A glycine-rich loop offers an antibody little to hold except backbone, a proline-rich stretch asks for close nonpolar contact, and a helical surface with aromatic, amide and acidic side chains needs partners for each. One site on a DUF739 family protein from Actinomycetaceae presents all of these problems to the antibody Fv studied here. Every structure and outcome below comes from computation, so calling an edit helpful or harmful reports a prediction and not a measured affinity.

The target sequence is: MTLCATVGHMETIGTGGFDNANTAIGSVLNQYLFECDITKTHFAQVLNANKSVLSRKLRGRVTWSATEIATAAAFLGLEPNDIMPTMQIDGGKVYWQPAPYKPGYARPRTDLLCPRKDSNLRPTA

The starting Fv is: VH: QVQLVQSGAEVKKPGSSVKVSCKASGGTFSSYGISWVRQAPGQGLEWMGGIYPSSGTTNYAQKFQGRVTITADESTSTAYMELSSLRSEDTAVYYCARPDGGPSFFIMGVWGQGTTVTVSS VL: QSVLTQPPSVSEAPRQRVTISCSGSSSNSGRIIVNWYQQLPGKAPKLLIYYSDFRPSGVSDRFSGSKSGTSASLAISGLQSEDEADYYCAALDRSTRVVVFGGGTQLTVL

Predicted structure:
Amino acid sequence: MTLCATVGHMETIGTGGFDNANTAIGSVLNQYLFECDITKTHFAQVLNANKSVLSRKLRGRVTWSATEIATAAAFLGLEPNDIMPTMQIDGGKVYWQPAPYKPGYARPRTDLLCPRKDSNLRPTA
Amino acid sequence: QVQLVQSGAEVKKPGSSVKVSCKASGGTFSSYGISWVRQAPGQGLEWMGGIYPSSGTTNYAQKFQGRVTITADESTSTAYMELSSLRSEDTAVYYCARPDGGPSFFIMGVWGQGTTVTVSS
Amino acid sequence: QSVLTQPPSVSEAPRQRVTISCSGSSSNSGRIIVNWYQQLPGKAPKLLIYYSDFRPSGVSDRFSGSKSGTSASLAISGLQSEDEADYYCAALDRSTRVVVFGGGTQLTVL
């Protein structure tokens, strides 16, 4: 169980990451939502999900689909890789390091949060 | 386990500068923002500034703007806080902190042991 | 400049519930989102609650957070003597990306 990362290298390295990739995704998204003052209600509409499901995704209790990750990135004006965690193995256990947060880089499409304005939920490229 | 180990206590003269180090062990250093917080004797917590090592982006509290410089060295997994033009009011315990598992320096889940800086004539 | 206001002290009997308030604005929208920290005497602070109502692993469910408008609260149920500490709220100003701490609240368990 603890030997997976040990060829030529025997030290245990504490990772400080998450044991669940979905939690790592949620942590980065939570920070961008907070920075941009985007409510969970509005973000749920962007993802075509209800607020309670979004709350569980943000806590890592419900998975993020590839479509949801792509939609979240597009909405925030980011690339999917700006949200995706990286895997590390330490002592045979898998950890997920969150994507580095880029303060001030998000460019949210706030027009997608105003359904009364006769707008598409997602603009076409 | 993530640990933040700070440099030792310092005694400084007014008008000089101090540079406190904060070495992170555990985790990928560049994934996490780092905050610096101080606490004068008998006083509350005071946030000084923070850095995101991956981009080098820094933010400073207005009170310290112009006197504080925060840097990070990814090769040594170490953040630094330098405070210049020291005054007796800068006597405090200085902490570094970072998130436990998320990226933001706003979430201070892991704290260093603190570095006492005494400014006396 | 953002200012967060906390009562200087609160007290309550063992096994009771206490709330600690934190008021002010950390954003242009007027919404307050805070983290809460516990500081035991002589110790570094400990994160209890982040983003107003998320609880980190290892923090007792006796601690909970809530918010309403420009005010946030930390609630501690089932008070124990080891809960005697200073409690701080902190908010992030979205426009300047700086963190501000409240002045702290000293909790006494009578």
């Amino acid at each position: 169980m603890t030997l997976c990362a040990t060829v030529g290298h025997m030290e245990t390295i504490g990772t400080g990451g998450f044991d669940n990739a979905n939690t790592a995704i949620g942590s980065v998204l939570n920070q961008y939502l907070f920075e941009c003052d985007i409510t969970k209600t509005h973000f749920a509409q962007v993802l075509n999900a209800n607020k309670s499901v979004l709350s569980r995704k943000l806590r890592g209790r419900v998975t993020w689909s590839a479509t949801e990750i792509a939609t979240a990135a597009a909405f925030l004006g980011l690339e999917p890789n700006d949200i995706m965690p990286t895997m590390q193995i330490d002592g045979g256990k898998v950890y997920w390091q969150p994507a580095p947060y880029k303060p001030g880089y998000a460019r949210p499409r706030t027009d997608l949060l105003c359904p009364r304005k006769d707008s598409n939920l997602r603009p076409t490229a | 386990q993530v640990q933040l180990v700070q440099s030792g206590a310092e005694v400084k003269k007014p008008g000089s500068s101090v540079k406190v180090s904060c070495k992170a062990s555990g985790g990928t250093f560049s994934s996490y923002g780092i905050s610096w917080v101080r606490q004068a004797p008998g006083q509350g917590l005071e946030w000084m500034g923070g850095i995101y090592p991956s981009s080098g982006t820094t933010n400073y509290a207005q009170k310290f703007q112009g006197r504080v410089t925060i840097t990070a060295d990814e090769s040594t997994s170490t953040a630094y806080m330098e405070l210049s033009s020291l005054r007796s009011e800068d006597t405090a315990v200085y902490y570094c902190a970072r998130p436990d598992g998320g990226p933001s320096f706003f979430i201070m889940g892991v704290w260093g042991q603190g570095t006492t800086v005494t400014v006396s004539s | 400049q953002s200012v967060l206001t906390q009562p200087p002290s609160v007290s309550e009997a063992p096994r009771q519930r206490v709330t600690i308030s934190c008021s002010g604005s950390s954003s242009n929208s007027g919404r307050i989102i805070v983290n809460w920290y516990q500081q035991l005497p002589g110790k570094a602070p400990k994160l209890l609650i982040y983003y107003s109502d998320f609880r980190p692993s290892g923090v007792s469910d006796r601690f909970s957070g809530s918010k309403s408008g420009t005010s946030a609260s930390l609630a501690i149920s089932g008070l124990q003597s080891e809960d005697e500490a200073d409690y701080y709220c902190a908010a992030l100003d979205r426009s300047t990306r700086v963190v501000v701490f409240g002045g702290g609240t000293q909790l006494t368990v009578l």

Binder residues are marked HC for the heavy chain or LC for the light chain, and unmarked residues belong to the target. Numbering runs sequentially along each chain and follows no antibody scheme. In the starting model, the heavy chain meets the loop around G16, the stretch from Q97 to P103, and helical S27, V28 and Q31. The light chain lies mainly against N30, Q31, F34, E35, D37 and R59. The starting design serves as the current lead until a mutant improves on it.

We begin with LC G30D, at a CDR-L1 glycine that has no consistent contact with the target. The edit is predicted to be neutral, and the current lead stays. The aspartate finds no lasting partner either, so its charge probably has little to act on.

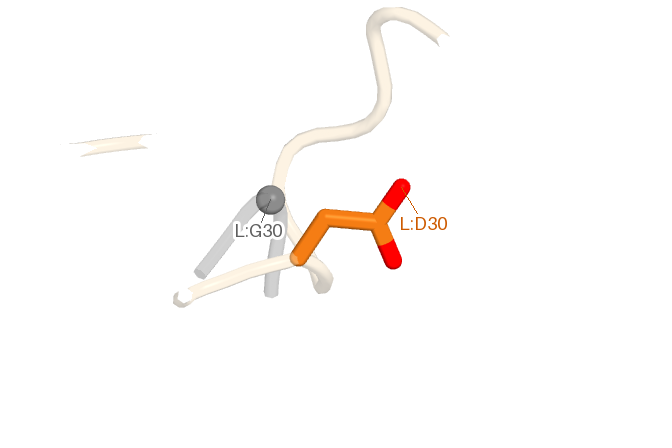
LC G30D has no target residue near enough to draw; close-ups show the old side chain in gray, the new one in orange and target residues in blue. These views use one predicted model apiece and draw its polar contacts as dashes; the discussion ignores those that don't recur across predictions.

HC S31E/S54T changes two serines beside the proline-rich stretch. HC S31 hydrogen-bonds to the backbone of P98, and HC S54 rests against P100. The pair is predicted to be strongly deleterious and is dropped. The mutant cannot be placed reliably on the target, so we have no new contacts to read. Glutamate cannot donate a hydrogen bond as serine does, and threonine adds a branch next to a proline ring; either might be responsible.

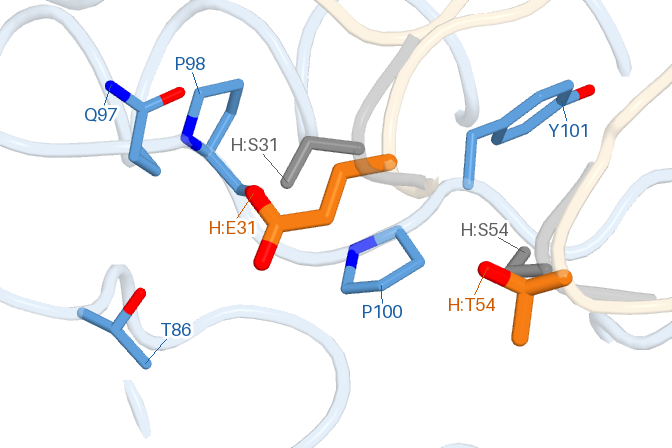
HC S31E/S54T, with the designs superimposed, is shown near target Q97, P98, P100 and Y101.

In HC T28Q/LC L92Y, the old threonine only grazes Q88 and Q97, while the old leucine lies against F34. This mutant is predicted to be beneficial and becomes the current lead. HC Q28 now rests on Q97, and LC Y92 keeps the contact with F34. Elsewhere, HC F106 replaces HC S104 in packing against Q31, and the light chain loses its contact with N30 and the salt bridge from LC D53 to R59. A longer reach to Q97 and an aromatic partner for F34 are both plausible gains, but we cannot divide the credit.

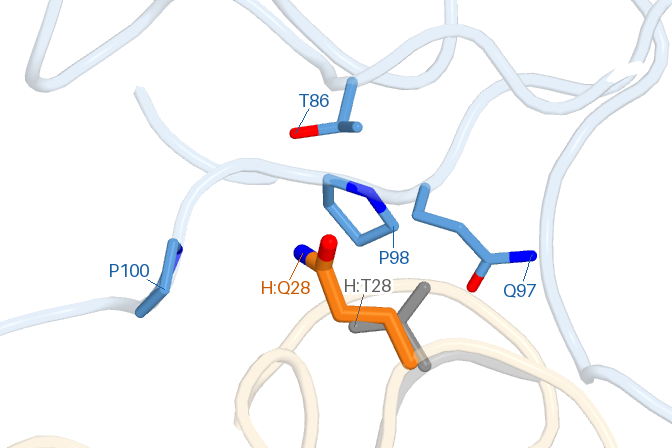
HC T28Q, with the designs superimposed, is shown beside target T86, Q97, P98 and P100.

HC Y52V/G101Q replaces a CDR-H2 tyrosine that lies against Y101 and P103, along with a CDR-H3 glycine that skims G16 and F18. The combination is predicted to be very harmful, and the current lead stands. No trustworthy binding arrangement emerges. Valine may be too short to cover the two target rings, and glutamine may crowd a place where the loop approaches closely.

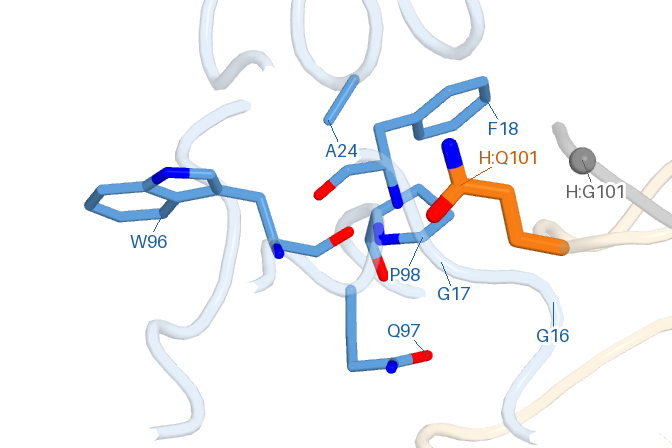
HC G101Q, with the designs superimposed, is shown among target G16, G17, F18, W96 and P98.

Next comes HC Y32M/R98T. The tyrosine hydrogen-bonds to Q97 and the G16 backbone while touching G16 and P98; the arginine only brushes T15 and G16. These edits are predicted to be severely deleterious and are not kept. The model fails to settle on a complex. Methionine has neither the ring nor the hydroxyl that link the two target segments, a likely cost, although the arginine could also be supporting CDR-H3.

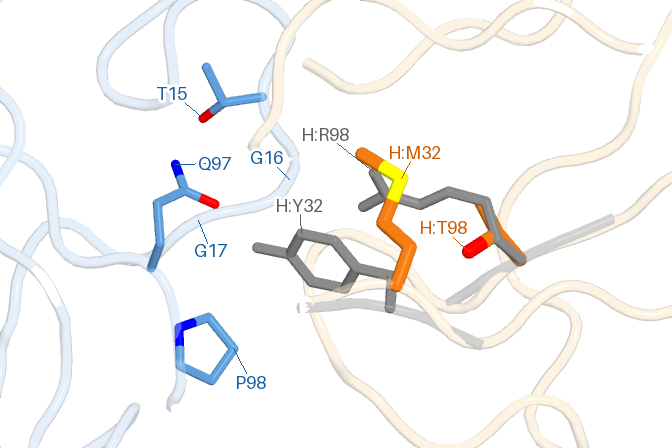
HC Y32M/R98T, with the designs superimposed, is shown near target T15, G16, G17, Q97 and P98.

HC Y52H/LC G30M revisits the tyrosine against Y101 and P103, together with a glycine that now lies at the fringe of F34. The mutant is predicted to be harmful and is set aside. Histidine still meets both target residues, methionine makes no stable contact, and the Fv moves, bringing LC Y51 against N30. The contacts alone do not account for the loss. A smaller, more polar ring may cover this patch less well, which would also fit the valine mutant, but neither substitution is tested alone.

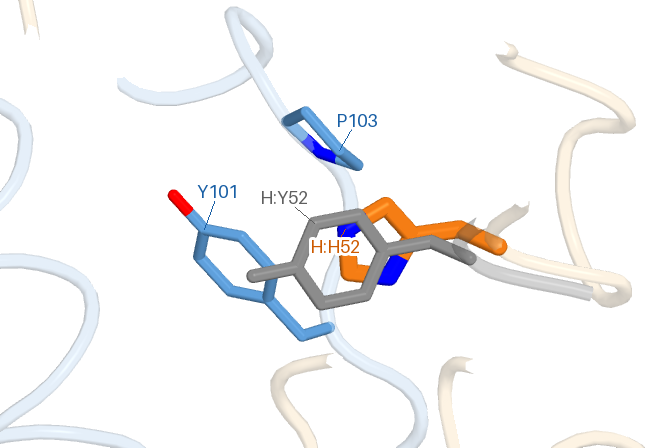
HC Y52H is shown with target Y101 and P103.

HC P103A/LC R31S alters a CDR-H3 proline nestled against S27 and Y101, and an arginine that in the current lead only grazes F34. The pair is predicted to be deleterious, so the current lead is unchanged. Alanine makes just glancing contacts, and serine remains marginal to F34. The Fv repositions, gaining hydrogen bonds to Q31 and a contact with E35, but HC S31 no longer packs against P98, nor HC F106 against Q31. Losing the proline's bulk and rigidity is the more likely cause, though the edits are not separated.

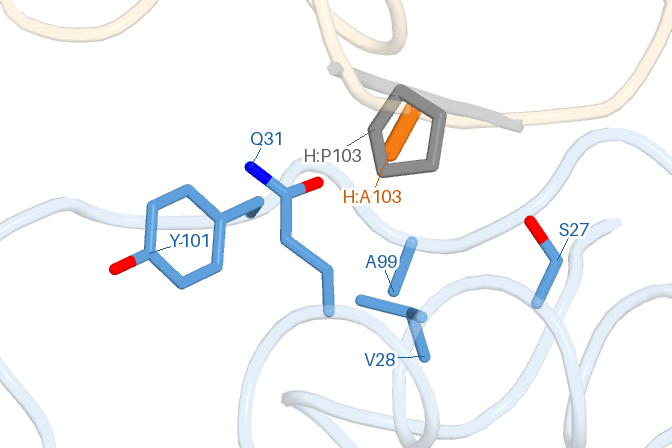
HC P103A is shown among target S27, V28, Q31, A99 and Y101.

LC G30D/F54Y involves two residues at the edge of the interface, the glycine near F34 and a CDR-L2 phenylalanine in faint contact with R59. This mutant is predicted to be helpful and takes over as the current lead. The Fv adjusts its position and LC Y54 settles against R59, while LC D30 stays peripheral. An electron-rich phenol ring is a good partner for arginine. The earlier neutral result for LC G30D points toward the tyrosine, but that test used a different background, and both edits go forward.

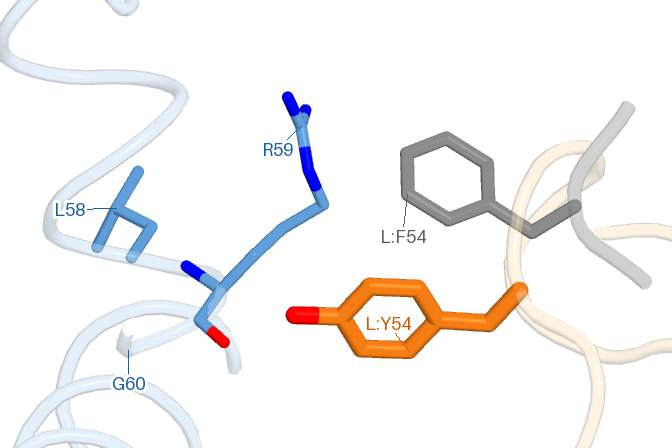
LC F54Y is shown beside target L58, R59 and G60.

LC R94K exchanges one positive side chain for another in CDR-L3. The arginine lies along F34, E35 and D37 and forms a salt bridge with D37. The exchange is predicted to be harmful and is not adopted. Lysine keeps the salt bridge and the F34 contact, and hydrogen-bonds to the F34 backbone, but no longer packs against E35 or D37. The broad, flat guanidinium group apparently offers something that charge alone does not.

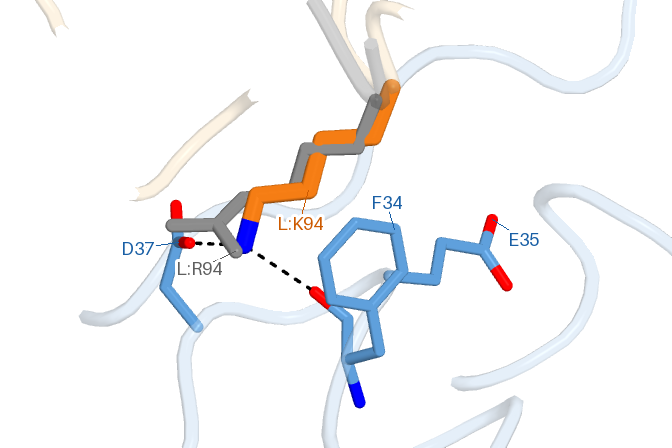
LC R94K is shown with target F34, E35 and D37.

HC G101Y/G102D puts side chains on adjacent CDR-H3 glycines, which between them lightly touch G17, F18, S27 and P98. The mutant is predicted to be highly deleterious and is discarded. Its position on the target is unresolved. As with the glutamine at HC 101, there may be too little room, or the loop may need backbone angles that glycine adopts most easily.

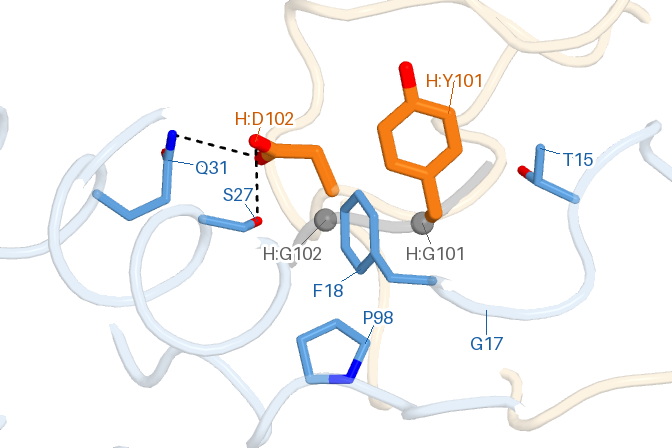
HC G101Y/G102D is shown among target G17, F18, S27, Q31 and P98.

LC R31G removes a side chain altogether. This arginine pairs with D37 in the starting design, but in the current lead it merely brushes F34. The edit is predicted to be beneficial, and the mutant becomes the current lead. Glycine is just as marginal to F34, and HC F106 loses its contact with Q31, so the contacts do not explain the gain. The arginine is evidently dispensable here, which adds to the suspicion that the proline edit drove the loss in HC P103A/LC R31S.

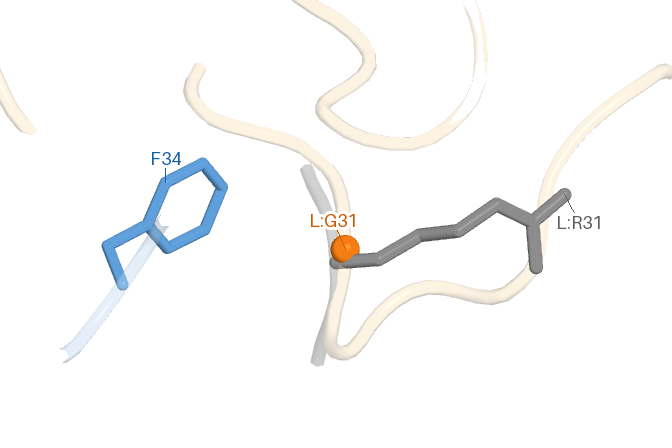
LC R31G is shown near target F34.

LC Y92F deletes a single hydroxyl. In the current lead, this tyrosine lies against F34 and E35 and hydrogen-bonds to E35. The deletion is predicted to be deleterious, and tyrosine is retained. Phenylalanine holds F34 but lets go of E35. As the Fv shifts, HC Y32 loses its hydrogen bond to the G17 backbone and HC Y52 loses its bond to Q31, despite new contacts from other residues to G16 and Q31. The hydroxyl probably helps fix the binder's orientation by engaging the glutamate.

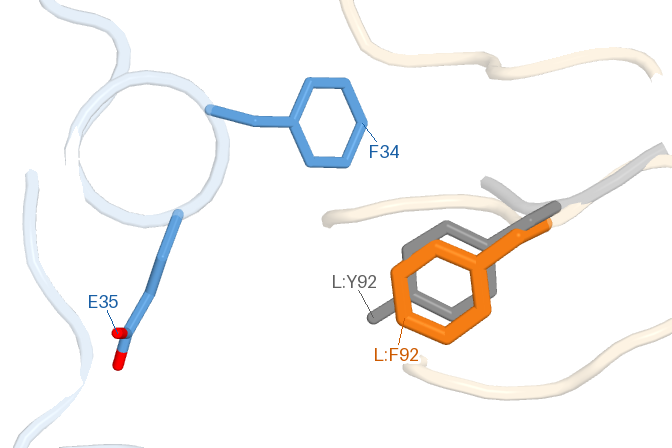
LC Y92F is shown with target F34 and E35.

LC R94K now returns in the updated background, where the arginine also hydrogen-bonds to the F34 backbone alongside its packing and salt bridge. Here the edit is predicted to be very harmful, and the arginine stays. Lysine preserves the hydrogen bond, the salt bridge and the F34 contact, but again gives up packing against E35 and D37. The heavy chain gains contacts with G16 and Q31, yet LC Y92 stops packing against E35 and HC Y52 loses its bond to Q31. This wider disturbance may explain the larger penalty.

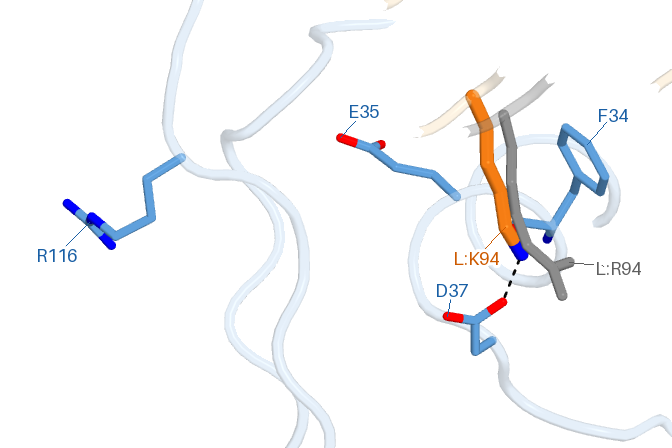
LC R94K is shown with target F34, E35, D37 and R116.

HC Y32Q/LC S57Y replaces the tyrosine that hydrogen-bonds to Q97 and the G17 backbone and rests on Q97 and P98, as well as a serine that touches E11. The mutant is predicted to be strongly deleterious, leaving the current lead in place. Glutamine bonds to the G16 backbone but abandons Q97 and P98, and the new tyrosine only skims H9, M10 and E11. HC S31 loses P98 and takes the place of HC S54 against P100; gains at G14 and R59 do not compensate. Together with the methionine mutant, this suggests that HC 32 needs both a ring and a polar tip, although each result includes another edit.

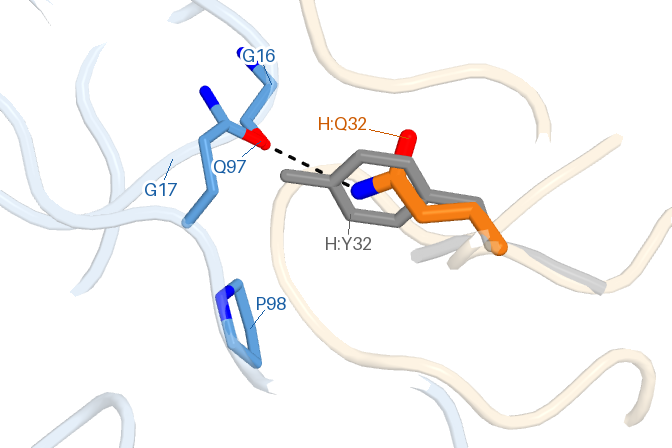
HC Y32Q is shown beside target G16, G17, Q97 and P98.

The best design overall carries HC T28Q and LC G30D/R31G/F54Y/L92Y. It is predicted to be far better than the start, and its interface is modelled with confidence.

Its sequence is: VH: QVQLVQSGAEVKKPGSSVKVSCKASGGQFSSYGISWVRQAPGQGLEWMGGIYPSSGTTNYAQKFQGRVTITADESTSTAYMELSSLRSEDTAVYYCARPDGGPSFFIMGVWGQGTTVTVSS VL: QSVLTQPPSVSEAPRQRVTISCSGSSSNSDGIIVNWYQQLPGKAPKLLIYYSDYRPSGVSDRFSGSKSGTSASLAISGLQSEDEADYYCAAYDRSTRVVVFGGGTQLTVL

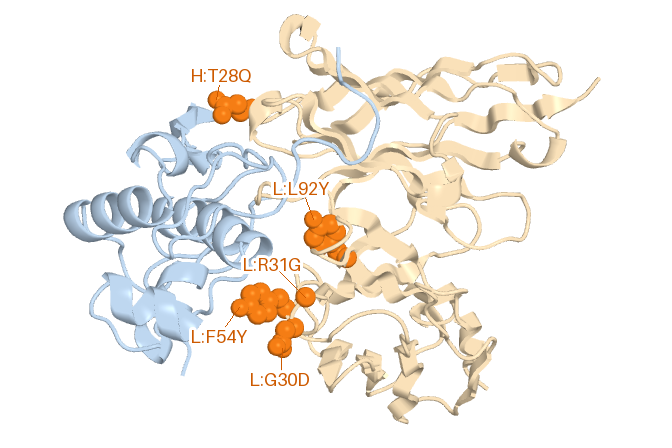
The final complex shows the target in pale blue and the binder in pale orange, with side chains that differ from the start as orange spheres.

Along the glycine-rich and proline-rich segments, the predictions favor tyrosine at HC 32 to link G17 with Q97 and P98, tyrosine at HC 52 to cover Y101 and P103, and proline at HC 103 against S27, V28, P98 and Y101. They also favor small serines at HC 31 and HC 54, glutamine at HC 28 to reach Q97, and glycines at HC 101 and HC 102. These preferences all come from paired edits and are correspondingly tentative.

The clearest evidence concerns the patch formed by F34, E35 and D37. There the predictions favor arginine at LC 94 and tyrosine at LC 92, each combining a flat surface with a polar group. At the margins they favor glycine over arginine at LC 31 and, less certainly, tyrosine at LC 54 against R59. They argue against crowding the CDR-H3 glycines, shrinking the heavy-chain rings, or assuming that lysine can stand in for arginine and phenylalanine for tyrosine on this acidic patch.